A minibinder for a GntR family transcriptional regulator

The starting design is a 93-residue minibinder whose sheet rests against a GntR family transcriptional regulator from Micrococcales, possibly a single domain of it. Every structure and outcome here is a computer prediction, untested by any binding experiment.

Target: MITLDAADPTPPFEQIRRQLTDEIRSGRLAHGYRLPSVRQLAGDLGIAAGTVARAYAELEQQGLLESSRAGTRVGDIAPIAPEALVAARLYAAALKGLGVGLDDAIRAVRVEWTAAT

Starting design: SRLRFFGADDGDFSAYKQFDGPDGRTYHVLLEYDGEDYDTTVYLDTPDGWEPLQAEPVPLPEDLRLLIEYSDDDDEFDDEFSDWALDLIRELL

The predicted pose of the binder on its target:
């Protein structure tokens, strides 16, 4: 589920936060899905508990997680619509076929989105 | 900010809260319960991440342990834990 990239300059807590956000917003992790404890995830990733706790705290602040002593679960957050994900997959495949990198793919969407009003 | 709990199926949990220290810096306090022991770690917030201030976690004082185990009121525990945590931060400075 979570993969840390030591070569990525993004701090580990932000890598965790981002990857979990993507899993939740894509609908792969549904509302009510149970996450591992801070201890368990930190042990699985070989990192400090504080790093995982920071990521979980930020996700809870954003409403992406709901937590109590009894459990940590994905919050009631609407995922990205499946039709939008299909469109994104087709777009990504097309641009990867053209050799276009992720940053340029995102920039192109921003440019075209702004123009389409 | 309020104390936030992150629990699991097996009864383990963490609790986390951010504090403003007397020195104007930000501190993060993580309480961990592993099914047997309660341990607390204080971190300094830095641009490079959270840096622990302790070589070893500090056990939760007995009165706070009894409070969290016997009380249904997480707000009461939050208040008492926070008073103790601020004292701990001051001691580590």
């Amino acid at each position: 589920m979570i993969t840390l990239d030591a070569a990525d300059p993004t701090p580990p807590f932000e890598q965790i936060r981002r990857q979990l956000t993507d899993e939740i917003r894509s609908g792969r992790l549904a509302h009510g899905y149970r996450l591992p404890s801070v201890r368990q995830l930190a042990g699985d990733l070989g990192i400090a508990a504080g790093t995982v706790a920071r990521a979980y705290a930020e996700l809870e602040q954003q409403g992406l997680l709901e937590s109590s002593r009894a459990g940590t679960r994905v919050g009631d957050i609407a995922p990205i619509a499946p039709e939008a994900l299909v469109a994104a997959r087709l777009y990504a495949a097309a641009l990867k076929g053209l050799g276009v990198g992720l940053d340029d793919a995102i920039r192109a969407v921003r440019v075209e989105w702004t123009a389409a009003t | 900010s309020r104390l936030r709990f992150f629990g699991a199926d097996d009864g383990d949990f963490s609790a986390y809260k951010q504090f403003d220290g007397p020195d104007g810096r930000t501190y993060h306090v993580l309480l961990e319960y592993d099914g047997e022991d309660y341990d607390t770690t204080v971190y300094l917030d830095t641009p490079d991440g959270w840096e622990p201030l302790q070589a070893e976690p500090v056990p939760l004082p007995e009165d706070l342990r009894l409070l969290i185990e016997y009380s249904d009121d997480d707000d009461e525990f939050d208040d008492e834990f926070s008073d103790w945590a601020l004292d701990l931060i001051r001691e580590l400075l």

The binder's first strand pairs with the target's strands, F5 and G7 making backbone hydrogen bonds to target S68 and T72. Binder Y16, L30, Y43 and W50 cover a target helix from A49 to A57, while binder R2 and D9 form salt bridges with target E60 and R34. Each round changes binder residues in the working design, the best so far, and is judged against it.

1. What happens with F6T and Y43E? F6, on the first strand, packs against target V38, Y56, A57, E60 and S67; Y43, on the fourth, lies on target G50. The predicted effect is strongly negative, and the starting design stays. No reliable complex emerges, probably because small or charged side chains cannot replace the rings' broad packing surfaces.

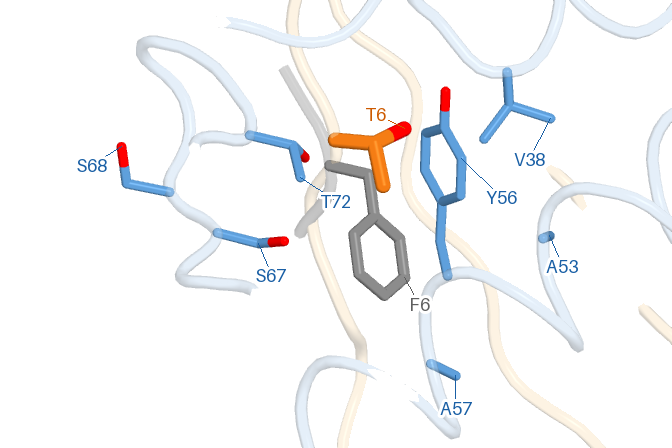
F6T near target V38, Y56, A57 and S67, with the old side chain gray, the new one orange and target residues blue. Dashes in these pictures mark polar contacts in a single prediction; the discussion ignores those that don't recur across predictions.

2. How do R4L and L30V fare? R4 hydrogen-bonds to the backbone of target A57 and leans on E60, while L30, on the third strand, covers target A49 and A53. The pair ranks worse and is dropped. L4 packs on target A57 without the hydrogen bond, and the shorter V30 only grazes target G50 and A53. Either loss could matter.

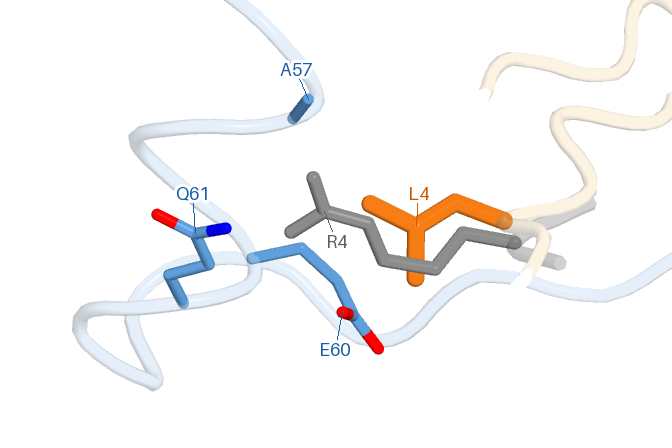
R4L beside target A57, E60 and Q61.

3. What about F6L with F13M? F6 sits against target Y56 and its neighbours, and F13, on the second strand, brushes target R69. This is a far poorer predicted binder and is discarded. The model cannot place it confidently. Both replacements are hydrophobic, which suggests that size or ring shape matters too.

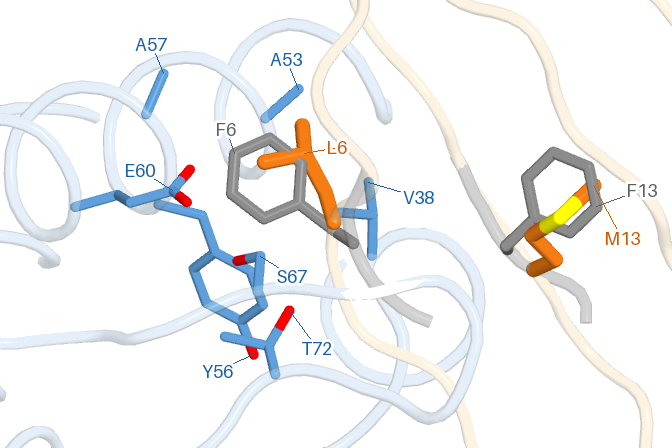
F6L and F13M, with target V38, Y56, A57 and S67.

4. Suppose the second strand takes D12S and Y16F? D12 lightly touches target R69, and Y16 packs on target A57. The pair is predicted to be helpful and enters the working design. S12 grazes target S37 and R69, F16 keeps the packing, and binder E32 gains a salt bridge to target R39. A ring without a hydroxyl may suit the nonpolar alanine, though neither change is tested alone.

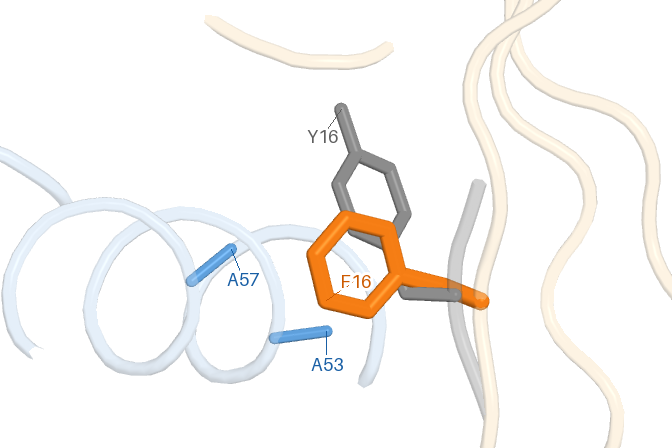
Y16F beside target A53 and A57.

5. What do E32L and D74L do? E32, on the third strand, forms a salt bridge with target R39, as D74, on the second helix, does with target R69. The predicted effect is negative, so both acids stay. L32 packs on R39, L74 scarcely reaches R69, and binder F13 settles against R69. Nonpolar contact apparently fails to repay the lost charge pairing.

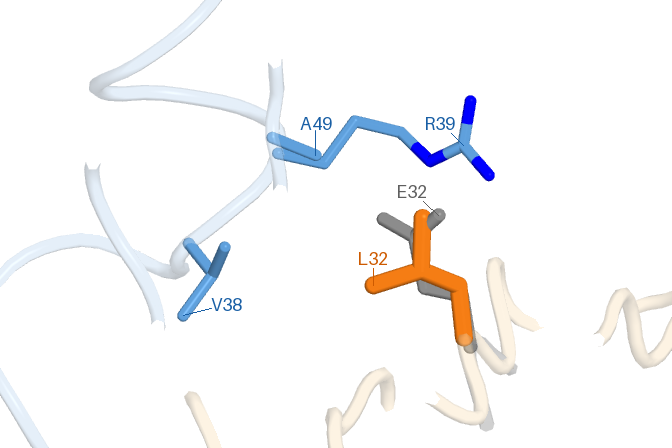
E32L near target V38, R39 and A49.

6. And S12L with E32P? S12 skims target S37 and R69, while E32 pairs with target R39. The variant ranks far worse and is set aside. It has no dependable pose. Proline removes both the charge and a backbone hydrogen-bond donor, possibly disturbing the sheet, and leucine may crowd position 12.

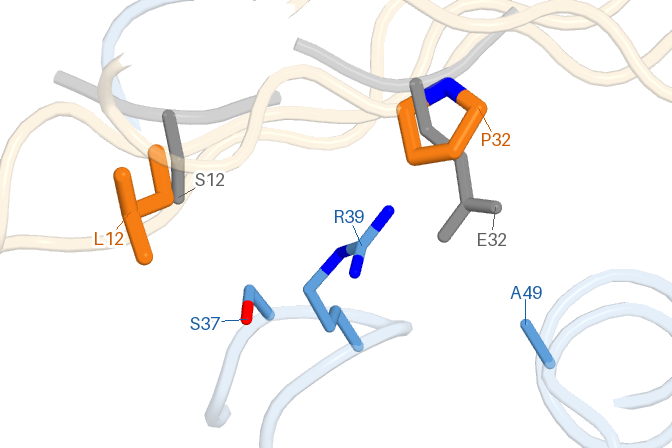
S12L and E32P, with target S37, R39 and A49.

7. Where do F6V, F16M and D45E lead? F6 contacts target Y56, A57, E60 and S67, F16 shares A57, and D45, on the fourth strand, forms a salt bridge with target R54. The trio is predicted to be very harmful and is rejected. No convincing complex forms. Since glutamate keeps the charge, the missing rings are the likelier cause.

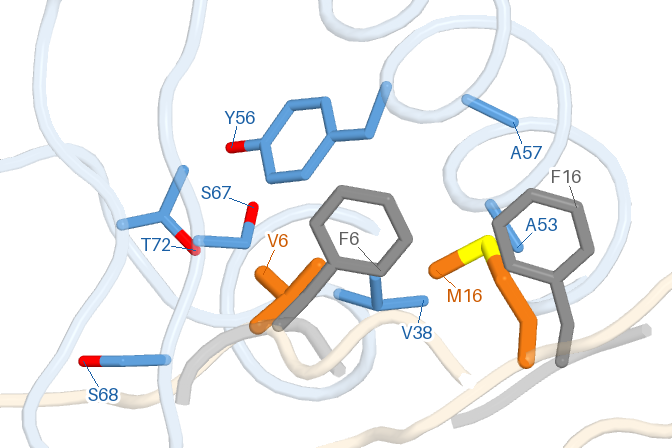
F6V and F16M, with target V38, A53, Y56 and A57.

8. What follows from F5I, G7E and E32Y? F5 hydrogen-bonds through its backbone to target S67 and S68 and packs on S68 and R69. G7 bonds to target S68 and T72, and E32 to target R39. The result is a much poorer predicted binder, so none is kept. Its placement is uncertain; a side chain at position 7 may obstruct strand pairing, although the other changes could contribute.

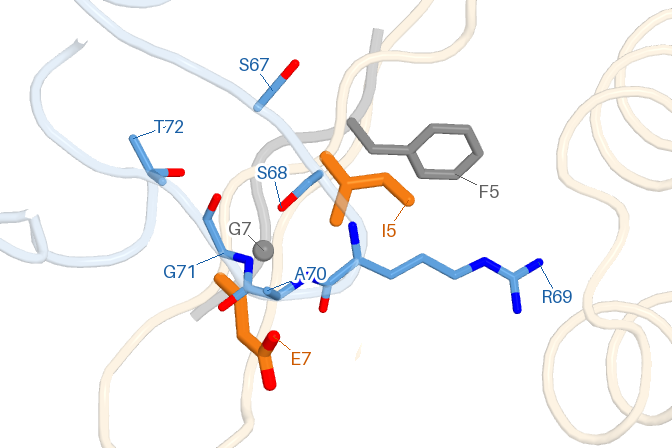
G7E and F5I beside target S67, S68, R69 and T72.

9. How about F6Y, G7P and S82E? F6 lies against target Y56 and its neighbours, G7 pairs with target S68 and T72, and S82, on the second helix, has no steady partner. The predicted effect is sharply negative, and the working design stands. No trustworthy pose appears. Proline cannot donate glycine's backbone hydrogen bond, so tyrosine need not be to blame.

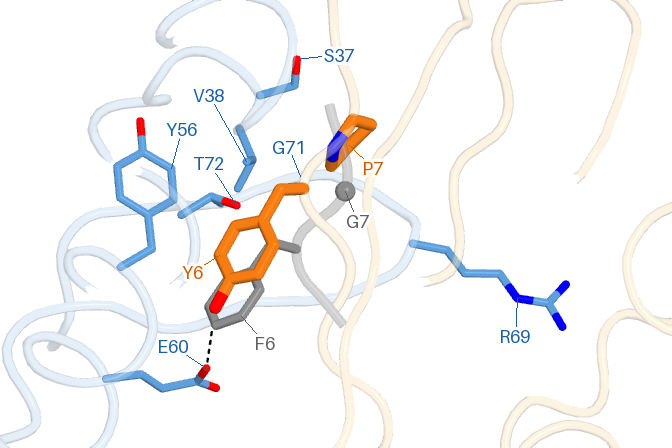
F6Y and G7P, with target V38, Y56, E60 and T72.

10. What comes of L3M and H28N? Neither L3, in the opening loop, nor H28, on the third strand, holds a lasting target contact. The pair ranks better and is carried forward. The new residues have no stable partners either, so contacts do not explain the gain.

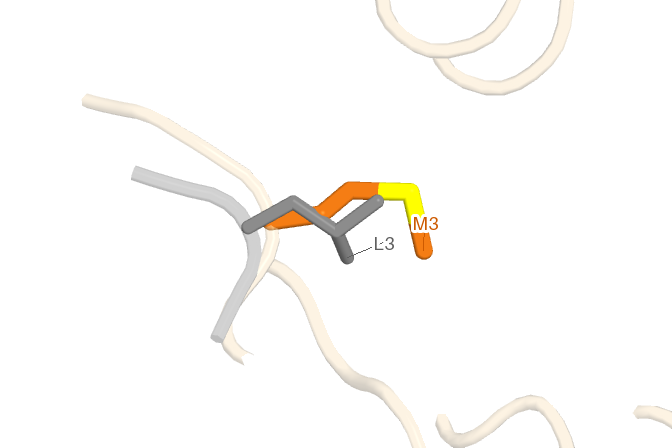
L3M, with no target residue close enough to draw.

11. Now S14A, D78N and E91R? S14, on the second strand, packs against target V38; the other two, on the second helix, make no steady contact. This is a better predicted binder and becomes the working design. A14 still meets V38, N78 and R91 stay free, and binder I68 stops packing on target R69. Alanine may suit valine better than polar serine does, but the credit cannot be divided.

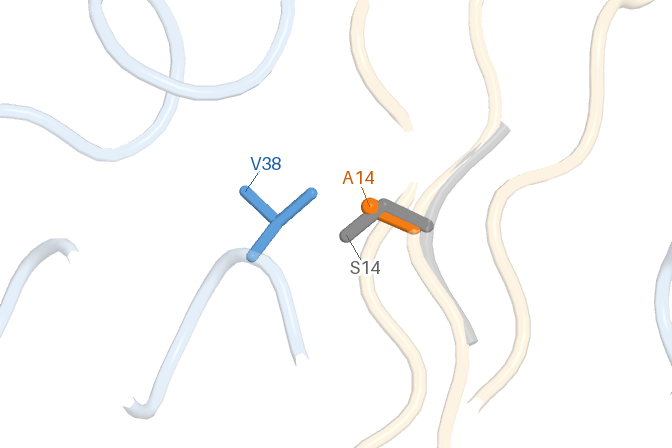
S14A beside target V38.

12. What of D20L and D74E? D20, on the second strand, has no consistent target partner, and by now neither does D74. The pair is predicted to be harmless but no improvement, and is not kept. Neither replacement engages the target. Binder I68 trades its backbone hydrogen bond to target R69 for packing, perhaps an even exchange.

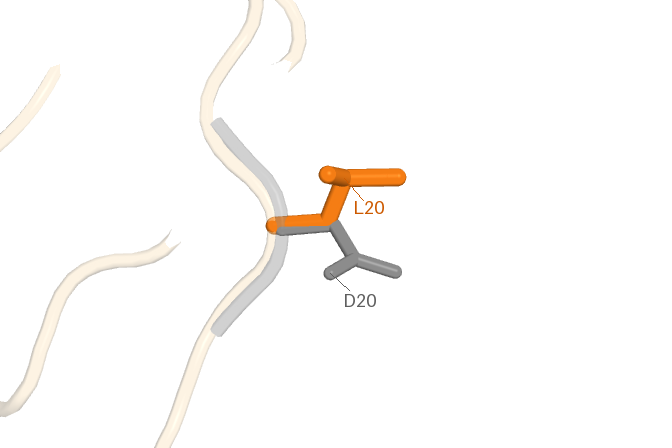
D20L, with no target residue within drawing range.

13. How do E32Y and D45Y compare? E32 now only brushes target R39 and A49, and D45 target R54. The variant ranks much worse and is dropped. Y32 packs on R39, whose salt bridge shifts from binder D34 to binder D39, while Y45 hardly touches R54. Binder I68 again trades its hydrogen bond for packing. Acids may complement these arginines even without close contact.

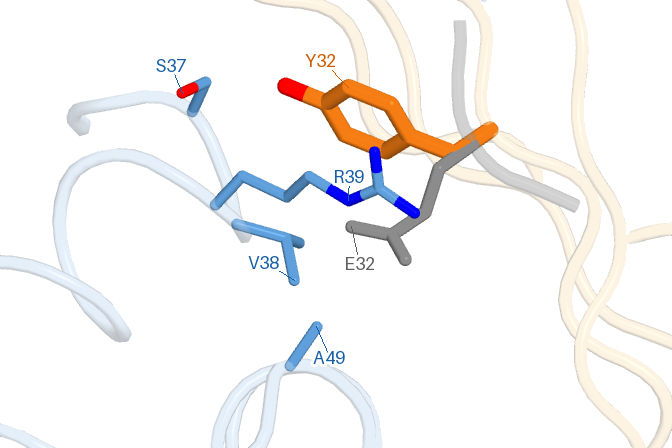
E32Y near target S37, V38, R39 and A49.

14. What happens with R4I and F6S? R4 packs on target A57, hydrogen-bonds to its backbone and forms a salt bridge with target E60; F6 occupies the neighbouring patch. The changes are predicted to be severely harmful and are discarded. No confident placement remains, plausibly because isoleucine cannot make arginine's polar bonds and serine leaves the ring's space empty.

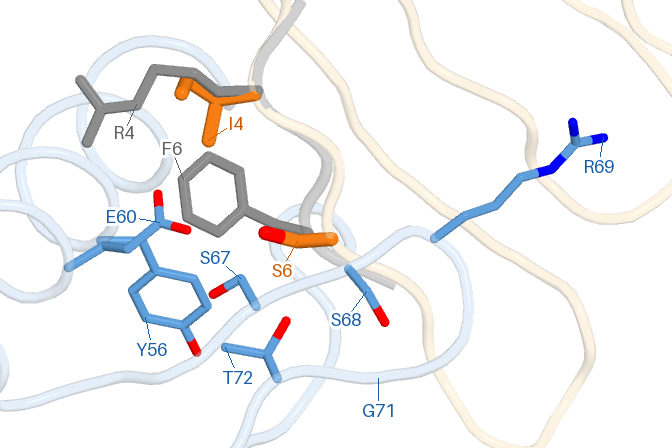
F6S and R4I, laid onto the earlier design's pose, with target Y56, E60, S67 and S68.

15. And T40V with Q54A? Binder T40, on the fourth strand, and binder Q54, in a loop, have no persistent target contacts. The predicted effect is about neutral, and the working design is unchanged. The replacements also stay out of contact, which probably explains the indifference.

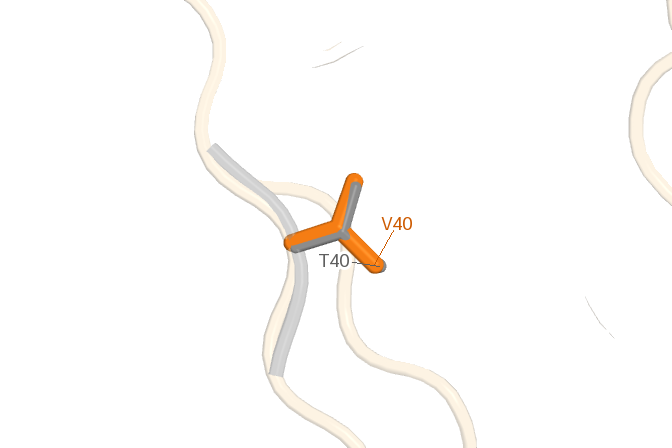
T40V, with no target residue near enough to show.

16. What do T26I, Y43Q and D74E bring? Y43 packs on target G50 and hydrogen-bonds to its backbone; T26, on the third strand, and D74 lack steady partners. The trio ranks worse and is not adopted. Q43 merely grazes target A48 and G50. Binder F6 and F16 gain packing, but binder R4, D34 and T46 lose polar bonds to target A57, R39 and R54, respectively. The missing ring is the likeliest cause, since glycine leaves a flat surface for it to cover.

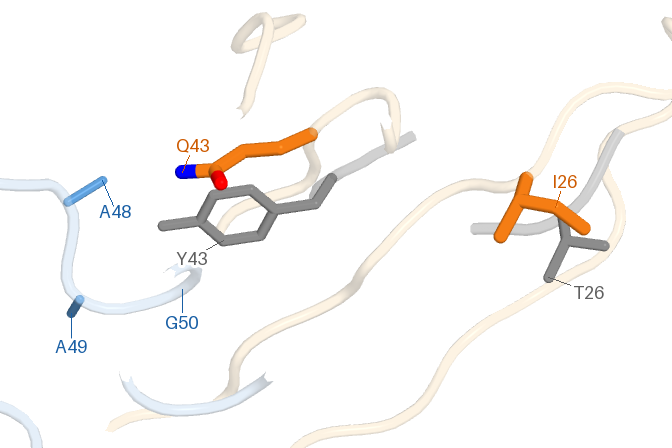
Y43Q and T26I, with target A48, A49 and G50.

The best design overall comes from round 11 and carries L3M, D12S, S14A, Y16F, H28N, D78N and E91R. It ranks far better than the start, with a confidently predicted interface.

Final design: SRMRFFGADDGSFAAFKQFDGPDGRTYNVLLEYDGEDYDTTVYLDTPDGWEPLQAEPVPLPEDLRLLIEYSDDDDEFNDEFSDWALDLIRRLL

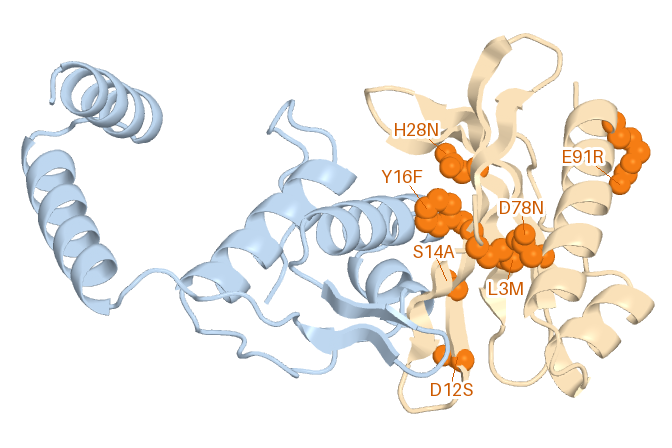
The final complex, with the target pale blue, the binder pale orange and side chains that differ from the start as orange spheres.

What does this target want? The predictions favor an edge strand that pairs with target S68 and T72 through binder F5 and G7, with phenylalanine at position 6 against target Y56, A57, E60 and S67. Every variant replacing F6 loses its confident pose, though each carries other changes. Over the target's helix, they favor large nonpolar or aromatic side chains at binder positions 16, 30, 43 and 50, with a small residue at 14 facing target V38.

Around this core, the predictions favor complementary charges: binder R4 for target E60, binder D9 for target R34 and R73, and acids at binder positions 32, 34 and 45 near target R39 and R54. They argue against shrinking the interface rings, putting proline in the strands, replacing G7, or exchanging those charged residues for hydrophobic ones.